The surface at issue is a shallow, mostly greasy patch on a bacterial thioesterase, where an exposed strand runs beside two helical stretches. The enzyme comes from unclassified Betaproteobacteria, and the sequence shown may be only one of its domains. The binder laid against it is a nanobody, a single antibody domain that reaches its target mainly through three loops, CDR1, CDR2 and CDR3. Structures and changes in binding alike were computed by a structure prediction model, the latter from its own scoring of the interface; nothing was measured in a laboratory.

Target sequence: MEATEKKLIWSQKLIVRWSDLDANGHVNNAVFFTYYEQSRIDWLQSIIGQTTPDGYGAVVKKTSCTYLQPVNYPATLDIKLFVGKAGRTSFPTYSEIWTAKSSPEKVAEGDAIMVWVNRETGKPHALPDFLRELLVS

Starting nanobody sequence: QVQLQESGGGLVQAGGSLRLSCAASGTDFIIPFMGWYRQAPGKERELVAGIYYGGSTDYADSVKSRFTISRDNAKNTVYLQMNSLKPEDTAVYYCAAIAPIEGPTIYWGQGTQVTVSS

Backbone model:
Amino acid sequence: MEATEKKLIWSQKLIVRWSDLDANGHVNNAVFFTYYEQSRIDWLQSIIGQTTPDGYGAVVKKTSCTYLQPVNYPATLDIKLFVGKAGRTSFPTYSEIWTAKSSPEKVAEGDAIMVWVNRETGKPHALPDFLRELLVS
Amino acid sequence: QVQLQESGGGLVQAGGSLRLSCAASGTDFIIPFMGWYRQAPGKERELVAGIYYGGSTDYADSVKSRFTISRDNAKNTVYLQMNSLKPEDTAVYYCAAIAPIEGPTIYWGQGTQVTVSS
């Protein structure tokens, strides 16, 4: 598998909630996508002060998750958010979720293709210059 | 570790102007938020003005229209233009930056004294 050029731009802790679990006692596979989403939102808010500046925002076009280990409750996890090479209106994100232990272990990987859109019309719009500057060139 | 170097403080007559600068170093990462806080003797540290990497700004009501914050993203440097200064603006002004890579951490400069004489 070819290595993808990517750049770490955000990290945070997340706390597994009891309600995140499925009937097998592990974090539900669909819930992982909410972890990735929250980190992207927190990142974007950190650089622009809000998630929808001037009626624009990022939306997911495509997303995936690779599950490496089950996650139990209670747990605190570390999520790392990476960005890749910008397109005209889009950019890839790559996320990793790790245990928050002295010997951390990766539990999942999550990817998404994000598109910059006019939130009123839903139509794609060119990435703003500040965002393009943050991404892999 | 992010390090912040302030400059531009000093003594000025009421009605005058000063321009503060703060350069960030010690990181290859983009600094999402930079700003200026101030603390007068016996008072709590308060936000004066902040600016996000994307250009959004926030100002304390007491300095709105008189102070202007800007940043040069290429130099990781933030500026505060302070016009129409009042004795009430006298304080130690601290540069601040938030760097989220090791969790949200606020980094502070050592502060620069601004004194506005009547």

Residues are numbered sequentially along each chain, not by an antibody scheme. The target's strand contributes Leu8, Ile9, Trp10, Ser11 and Gln12; its helices contribute Trp43, Gln45 to Ile48, Phe130, Glu133 and Leu134, with Gly49 in a loop. In the starting model, the binder's CDR1 set Ile30 against target Leu134 and Pro32 against Ser46 and Ile47. In CDR2, Tyr52 covered Ser46 to Gly49, Tyr53 reached Phe130, Glu133 and Leu134, and Gly54 and Ser56 hydrogen-bonded to the helix end at Ile47 and Ile48. In CDR3, Pro100 and Ile101 lay on Trp10, and Ile101 also met Leu8. This design was the first baseline.

The first mutant carried lysine in place of Ile30, in CDR1. Its predicted affinity rose greatly, and it became the baseline. Lys30 still rested on the target's Leu134, much as isoleucine had. The visible gain lay in CDR3, where the backbones of Pro100 and Glu102 now hydrogen-bonded to target Ser11. Those bonds may account for part of the rise, though how a CDR1 mutation brought them about is not clear from the contacts.

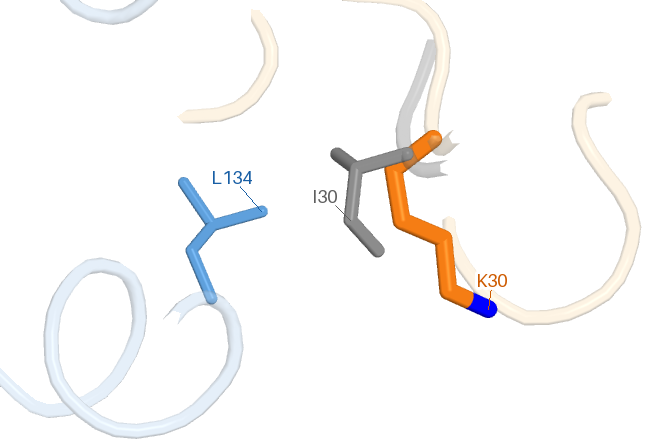
Lysine (orange) in place of Ile30 (gray), with target Leu134 in blue. In every panel, a dashed line is a polar contact in that particular model; the text follows the consensus of the predictions, so the two can differ.

The next mutant combined leucine in place of Phe29, in CDR1, with proline in place of Ile101, in CDR3. Predicted affinity fell steeply, and the baseline stood. Phe29 had lain on target Leu8, whereas Leu29 held no steady contact. Pro101 gave up Ile101's contacts with Leu8 and Trp10; its backbone bonded to Ser11, but the neighboring bonds from Pro100 and Glu102 disappeared. Lost greasy contact probably contributed, though the two mutations cannot be separated.

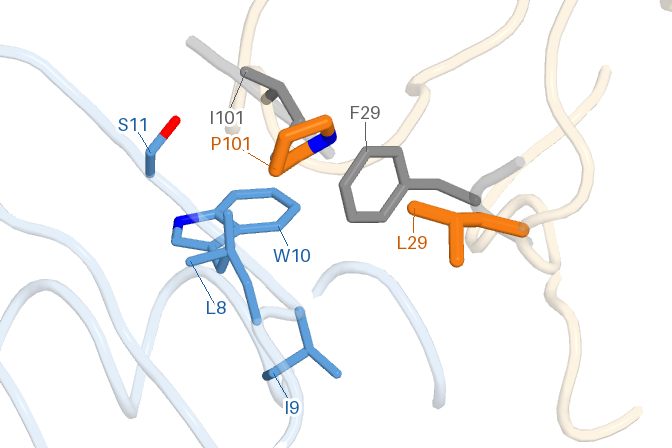
Leucine in place of Phe29 and proline in place of Ile101, with target Leu8, Ile9, Trp10 and Ser11.

Serine in place of Lys30 and tyrosine in place of Pro100 were then tried together. The mutant's predicted affinity dropped far below the baseline's, which was kept. Lys30 had touched Leu134, and Pro100 had covered Trp10 while its backbone bonded to Ser11. Neither replacement could be placed with confidence, so the model offers no contacts from which to apportion the loss.

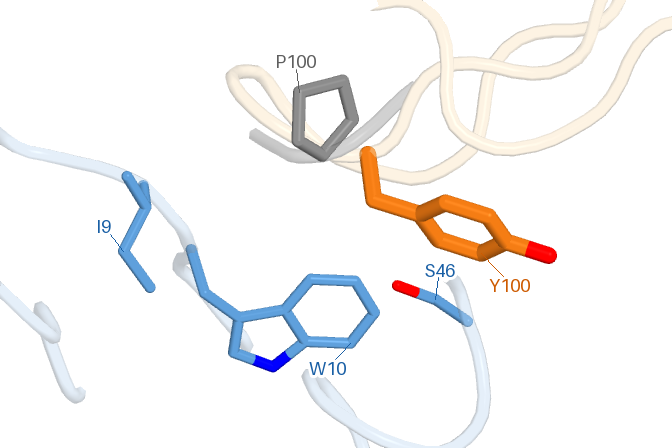
Tyrosine in place of Pro100, with target Ile9, Trp10 and Ser46.

In CDR2, histidine in place of Gly54 was tested alone. Predicted affinity fell heavily, leaving the baseline unchanged. Yet His54 kept glycine's backbone bond with target Ile47 and added contacts with Ile48, Pro53 and Phe130. The contacts therefore do not explain the fall; the ring may simply be too bulky for this spot.

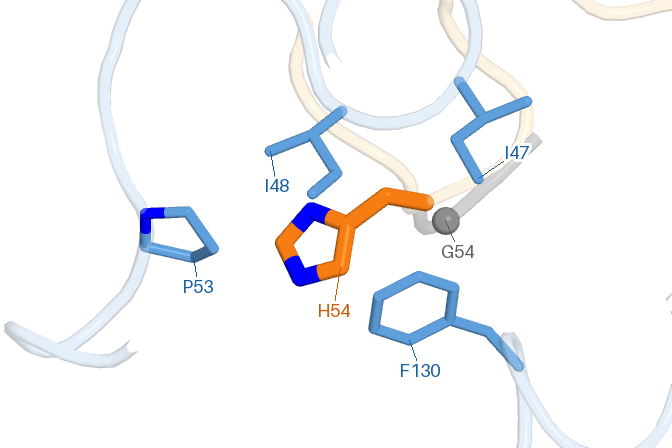
Histidine in place of Gly54, with target Ile47, Ile48, Pro53 and Phe130.

Another single mutation put arginine in place of Pro100. Predicted affinity again fell by a large margin, and the baseline remained. Proline had offered a compact, greasy surface to Trp10 and a backbone bond to Ser11; the arginine had no dependable position. A long, charged side chain seems a poor substitute against this strand.

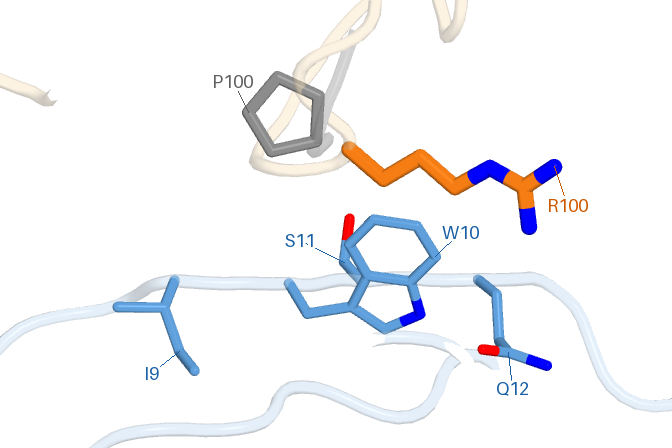
Arginine in place of Pro100, with target Ile9, Trp10, Ser11 and Gln12.

Two CDR1 mutations came next: arginine in place of Pro32 and valine in place of Phe33. The pair lowered predicted affinity greatly and was not carried forward. In the baseline, Pro32 sat on the target's Ser46, which Phe33 only grazed. Both new side chains were modelled without certainty. The larger, charged arginine may have fitted badly, but valine's share is unknown.

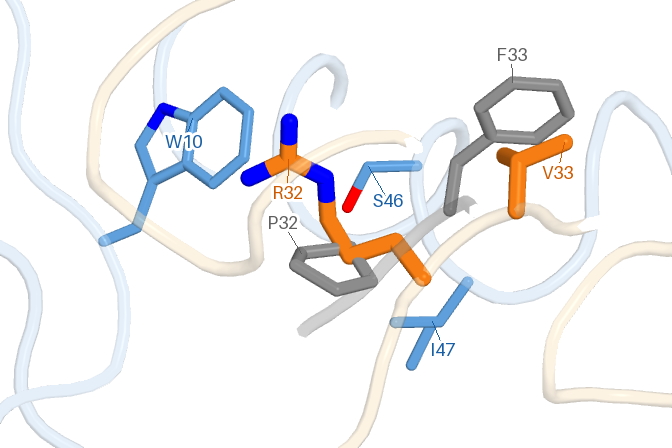
Arginine in place of Pro32 and valine in place of Phe33, with target Trp10, Ser46 and Ile47.

Aspartate in place of Pro32 was paired with phenylalanine in place of Pro100. This mutant also suffered a large predicted loss, so the baseline held. The prolines' contacts, with Ser46 from position 32 and with Trp10 and Ser11 from position 100, had no reliable replacements in the model. The two effects remain entangled, and the contacts give no firmer reason.

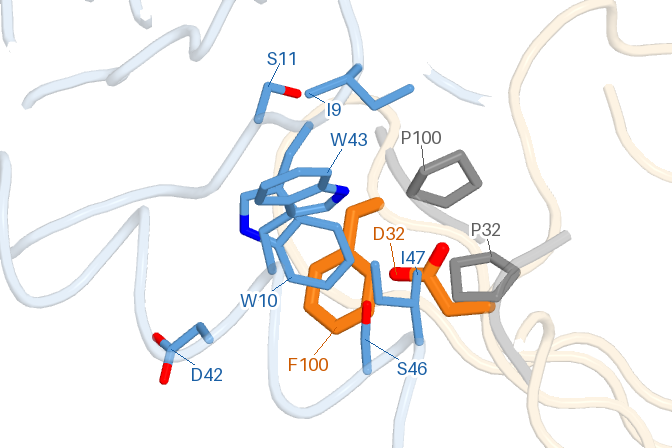
Aspartate in place of Pro32 and phenylalanine in place of Pro100, laid onto the baseline's pose, with target Ile9, Trp10, Ser11, Asp42, Trp43, Ser46 and Ile47.

The following mutant had serine in place of Gly54 and asparagine in place of Glu102. Its predicted affinity rose clearly, and it became the baseline. Ser54 preserved the backbone bond with Ile47, added a side-chain hydrogen bond to that residue's backbone, and touched Ile48 and Phe130. Asn102 retained both of glutamate's bonds to Ser11 while removing a negative charge. A small polar side chain at position 54 plausibly helped, but neither mutation was isolated.

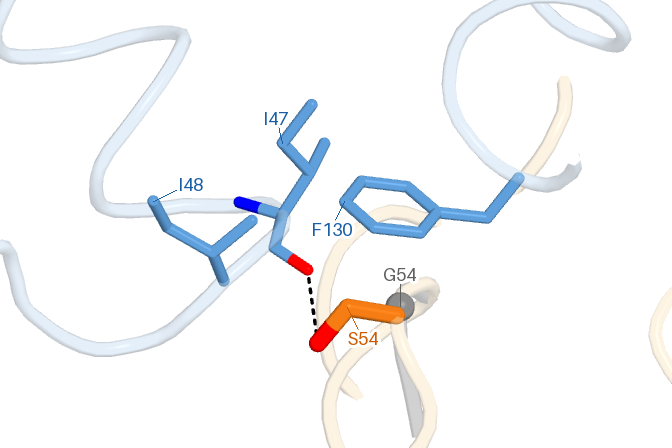
Serine in place of Gly54, with target Ile47, Ile48 and Phe130.

Leucine in place of Pro32 was then joined to phenylalanine in place of Pro100. Predicted affinity sank far below the new baseline's, which stayed. Leu32 still met Ser46, and Phe100 spread over Leu8, Ile9 and Trp10. Around them, however, Tyr52 lost Ser46, Ile101 lost Leu8, and the backbone bonds of Pro100 and Asn102 with Ser11 vanished. The extra greasy contact apparently did not repay that disruption.

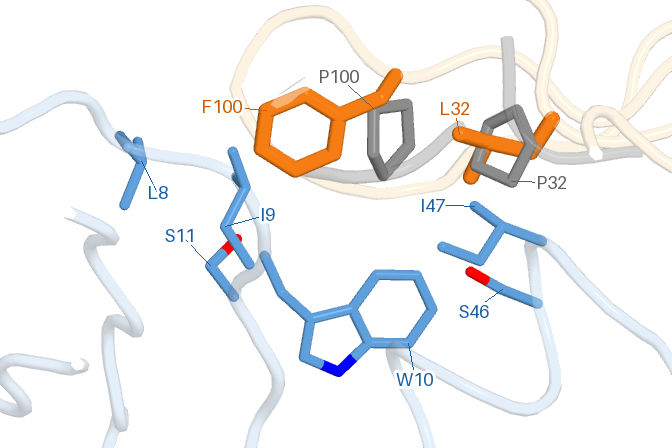
Leucine in place of Pro32 and phenylalanine in place of Pro100, with target Leu8, Ile9, Trp10, Ser11, Ser46 and Ile47.

Lysine in place of Tyr52, in CDR2, accompanied leucine in place of Pro100. Predicted affinity collapsed by a wide margin, and the baseline was retained. Tyr52 had covered Ser46, Ile47, Ile48 and Gly49, a broad footprint for one side chain. Neither Lys52 nor Leu100 settled in the model. Losing the aromatic ring may matter, although the leucine could be equally responsible.

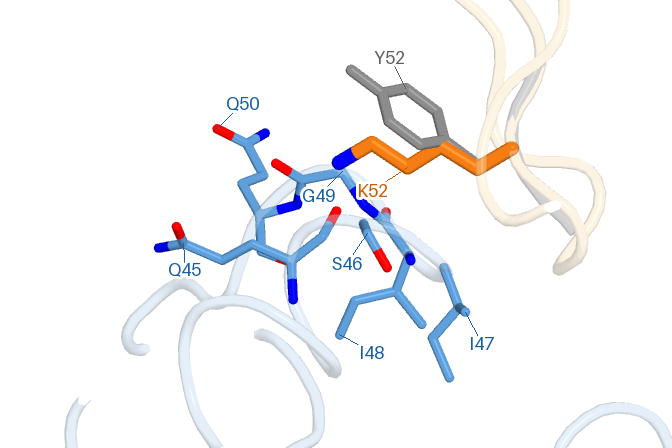
Lysine in place of Tyr52, laid onto the baseline's pose, with target Gln45, Ser46, Ile47, Ile48, Gly49 and Gln50.

Alanine in place of Pro32 was combined with tyrosine in place of Pro100. The result was another large predicted fall, with no change of baseline. Ala32 still touched Ser46, and Tyr100 reached both Trp10 and Ser46. But the backbone bonds to Ser11 from positions 100, 102 and 103 were gone. Their loss is a likely part of the cost, whichever mutation caused it.

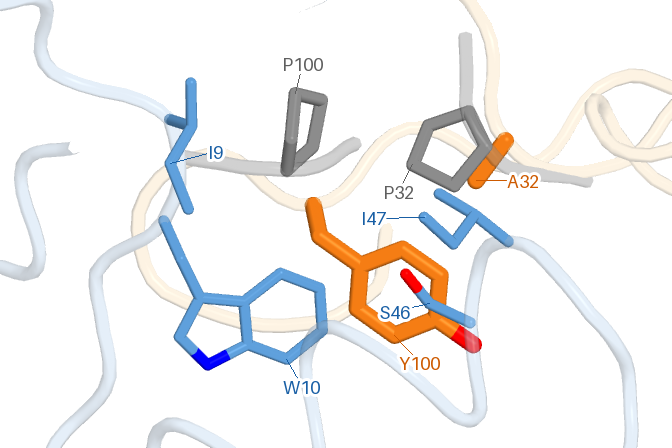
Alanine in place of Pro32 and tyrosine in place of Pro100, with target Ile9, Trp10, Ser46 and Ile47.

Tyrosine in place of Lys30 came with threonine in place of Ser56. Predicted affinity rose clearly, and this mutant became the baseline. Tyr30 kept Leu134, added contacts with Ile9 and Ile47, and hydrogen-bonded through its side chain to Trp43 and to Ile9's backbone. Thr56 simply preserved serine's bond to the backbone of Ile48. The new contacts point to tyrosine, which offers both a ring and a hydroxyl, but threonine's contribution was not tested separately.

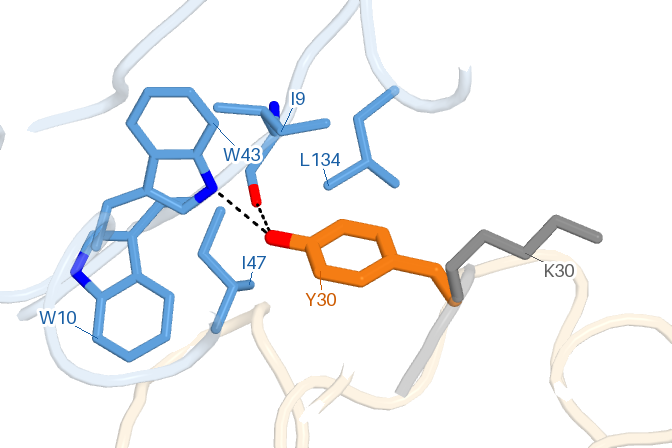
Tyrosine in place of Lys30, with target Ile9, Trp10, Trp43, Ile47 and Leu134.

The next mutant placed tyrosine in place of Pro32 and also in place of Pro100. Predicted affinity fell greatly, and the baseline survived. Tyr32 bonded to Ile9's backbone and covered Trp10, Trp43, Ser46 and Ile47; Tyr100 met Ile9, Trp10 and Ser11. Meanwhile Tyr30 lost its two hydrogen bonds and Leu134, touching Lys7 instead. Crowding by the added rings may have displaced it.

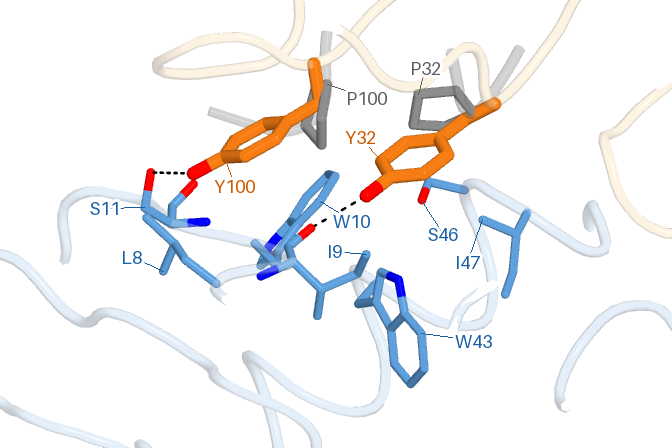
Tyrosine in place of both Pro32 and Pro100, with target Leu8, Ile9, Trp10, Ser11, Trp43, Ser46 and Ile47.

Arginine in place of Tyr30 was joined to leucine in place of Phe33. The predicted loss was large, and the baseline was kept. Tyr30's contacts with Ile9, Trp43, Ile47 and Leu134 had no confident counterpart from arginine, and Leu33 was equally unsettled. Arginine lacks tyrosine's aromatic ring, a possible reason, but the leucine clouds the comparison.

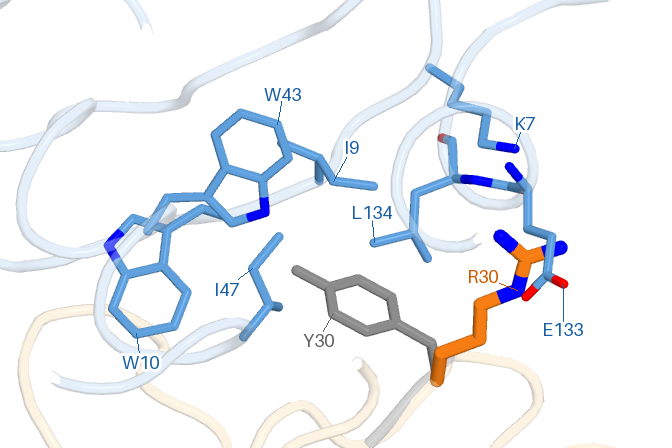
Arginine in place of Tyr30, laid onto the baseline's pose, with target Lys7, Ile9, Trp10, Trp43, Ile47, Glu133 and Leu134.

Tyrosine in place of Phe29 accompanied glutamate in place of Tyr52. Predicted affinity fell far, so the baseline was unchanged. Tyr29 grazed Leu8 just as phenylalanine had. Glu52 held Ile47 and Gly49 but lost Ser46 and Ile48, and Tyr53's backbone bond with Ile47 also went. A smaller, charged side chain probably covers this largely greasy area less well than tyrosine.

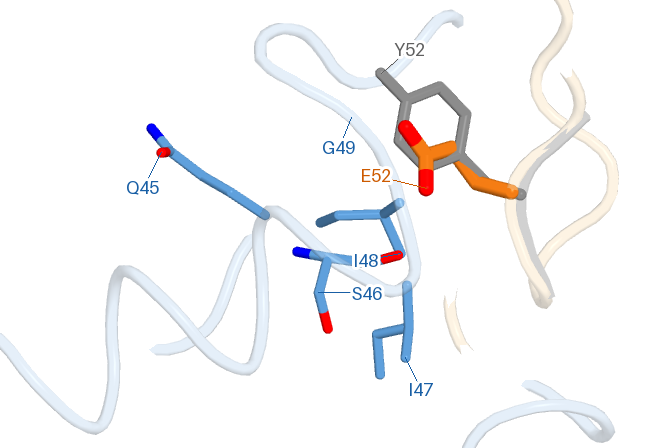
Glutamate in place of Tyr52, with target Gln45, Ser46, Ile47, Ile48 and Gly49.

Tyrosine in place of Pro32 was also tested alone. Predicted affinity fell plainly, though less than when Tyr100 was present too, and the baseline was retained. Tyr32 bonded to Ile9's backbone and touched Trp10, Trp43, Ser46, Ile47 and Leu134. In exchange, Tyr30 lost Ile9 and its bond to Trp43. The new ring seems to have competed with Tyr30 for the same ground.

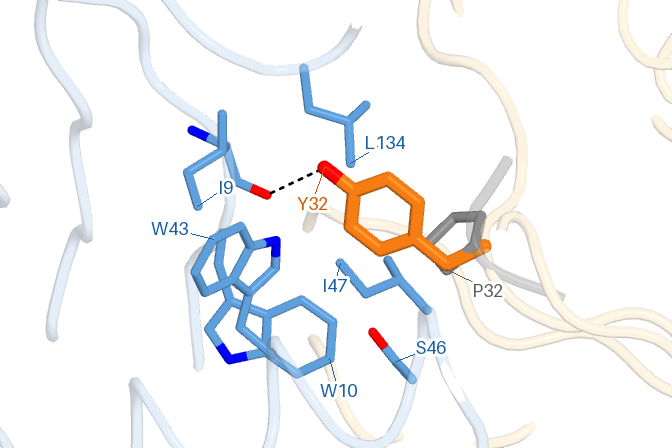
Tyrosine in place of Pro32, with target Ile9, Trp10, Trp43, Ser46, Ile47 and Leu134.

The best design overall was therefore the mutant that introduced Tyr30 and Thr56, which already carried Ser54 and Asn102. Its predicted affinity was far above the starting design's, and its interface was modelled with confidence.

Final nanobody sequence: QVQLQESGGGLVQAGGSLRLSCAASGTDFYIPFMGWYRQAPGKERELVAGIYYSGTTDYADSVKSRFTISRDNAKNTVYLQMNSLKPEDTAVYYCAAIAPINGPTIYWGQGTQVTVSS

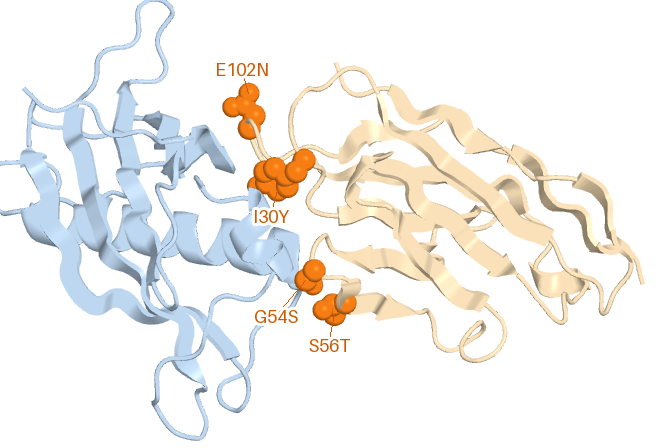
The whole final complex, with the target in pale blue, the binder in pale orange, and the side chains that differ from the start as orange spheres.

For this target, the predictions favor a binder that covers the greasy patch while keeping its backbone close to the strand. At position 30, they favor tyrosine, which can meet Ile9, Ile47 and Leu134 and hydrogen-bond nearby; lysine improved on isoleucine, while serine and arginine fared badly only in company. Position 32 seems best left as compact proline: tyrosine alone lowered predicted affinity, and every other replacement sat in a mutant that fell further, always beside a second mutation.

In CDR2, an aromatic residue at position 52 is favored over lysine or glutamate, though neither was tested alone. Tyr53, never varied, spans Phe130, Glu133 and Leu134 and is a sensible residue to keep. Position 54 calls for something small: serine appeared in an improved pair, whereas histidine alone was costly. A small hydroxyl residue at position 56 keeps the bond to Ile48.

In CDR3, proline at position 100 should stay. Arginine alone cost much, and tyrosine, phenylalanine and leucine appeared only in mutants that lost heavily. Ile101 suits the greasy strand, with proline there doubtful, and asparagine at position 102 keeps the bonds to Ser11 without a charge. Above all, the predictions warn against judging a mutation by its new contacts alone: several bulky side chains gained surface while the surrounding interface came apart.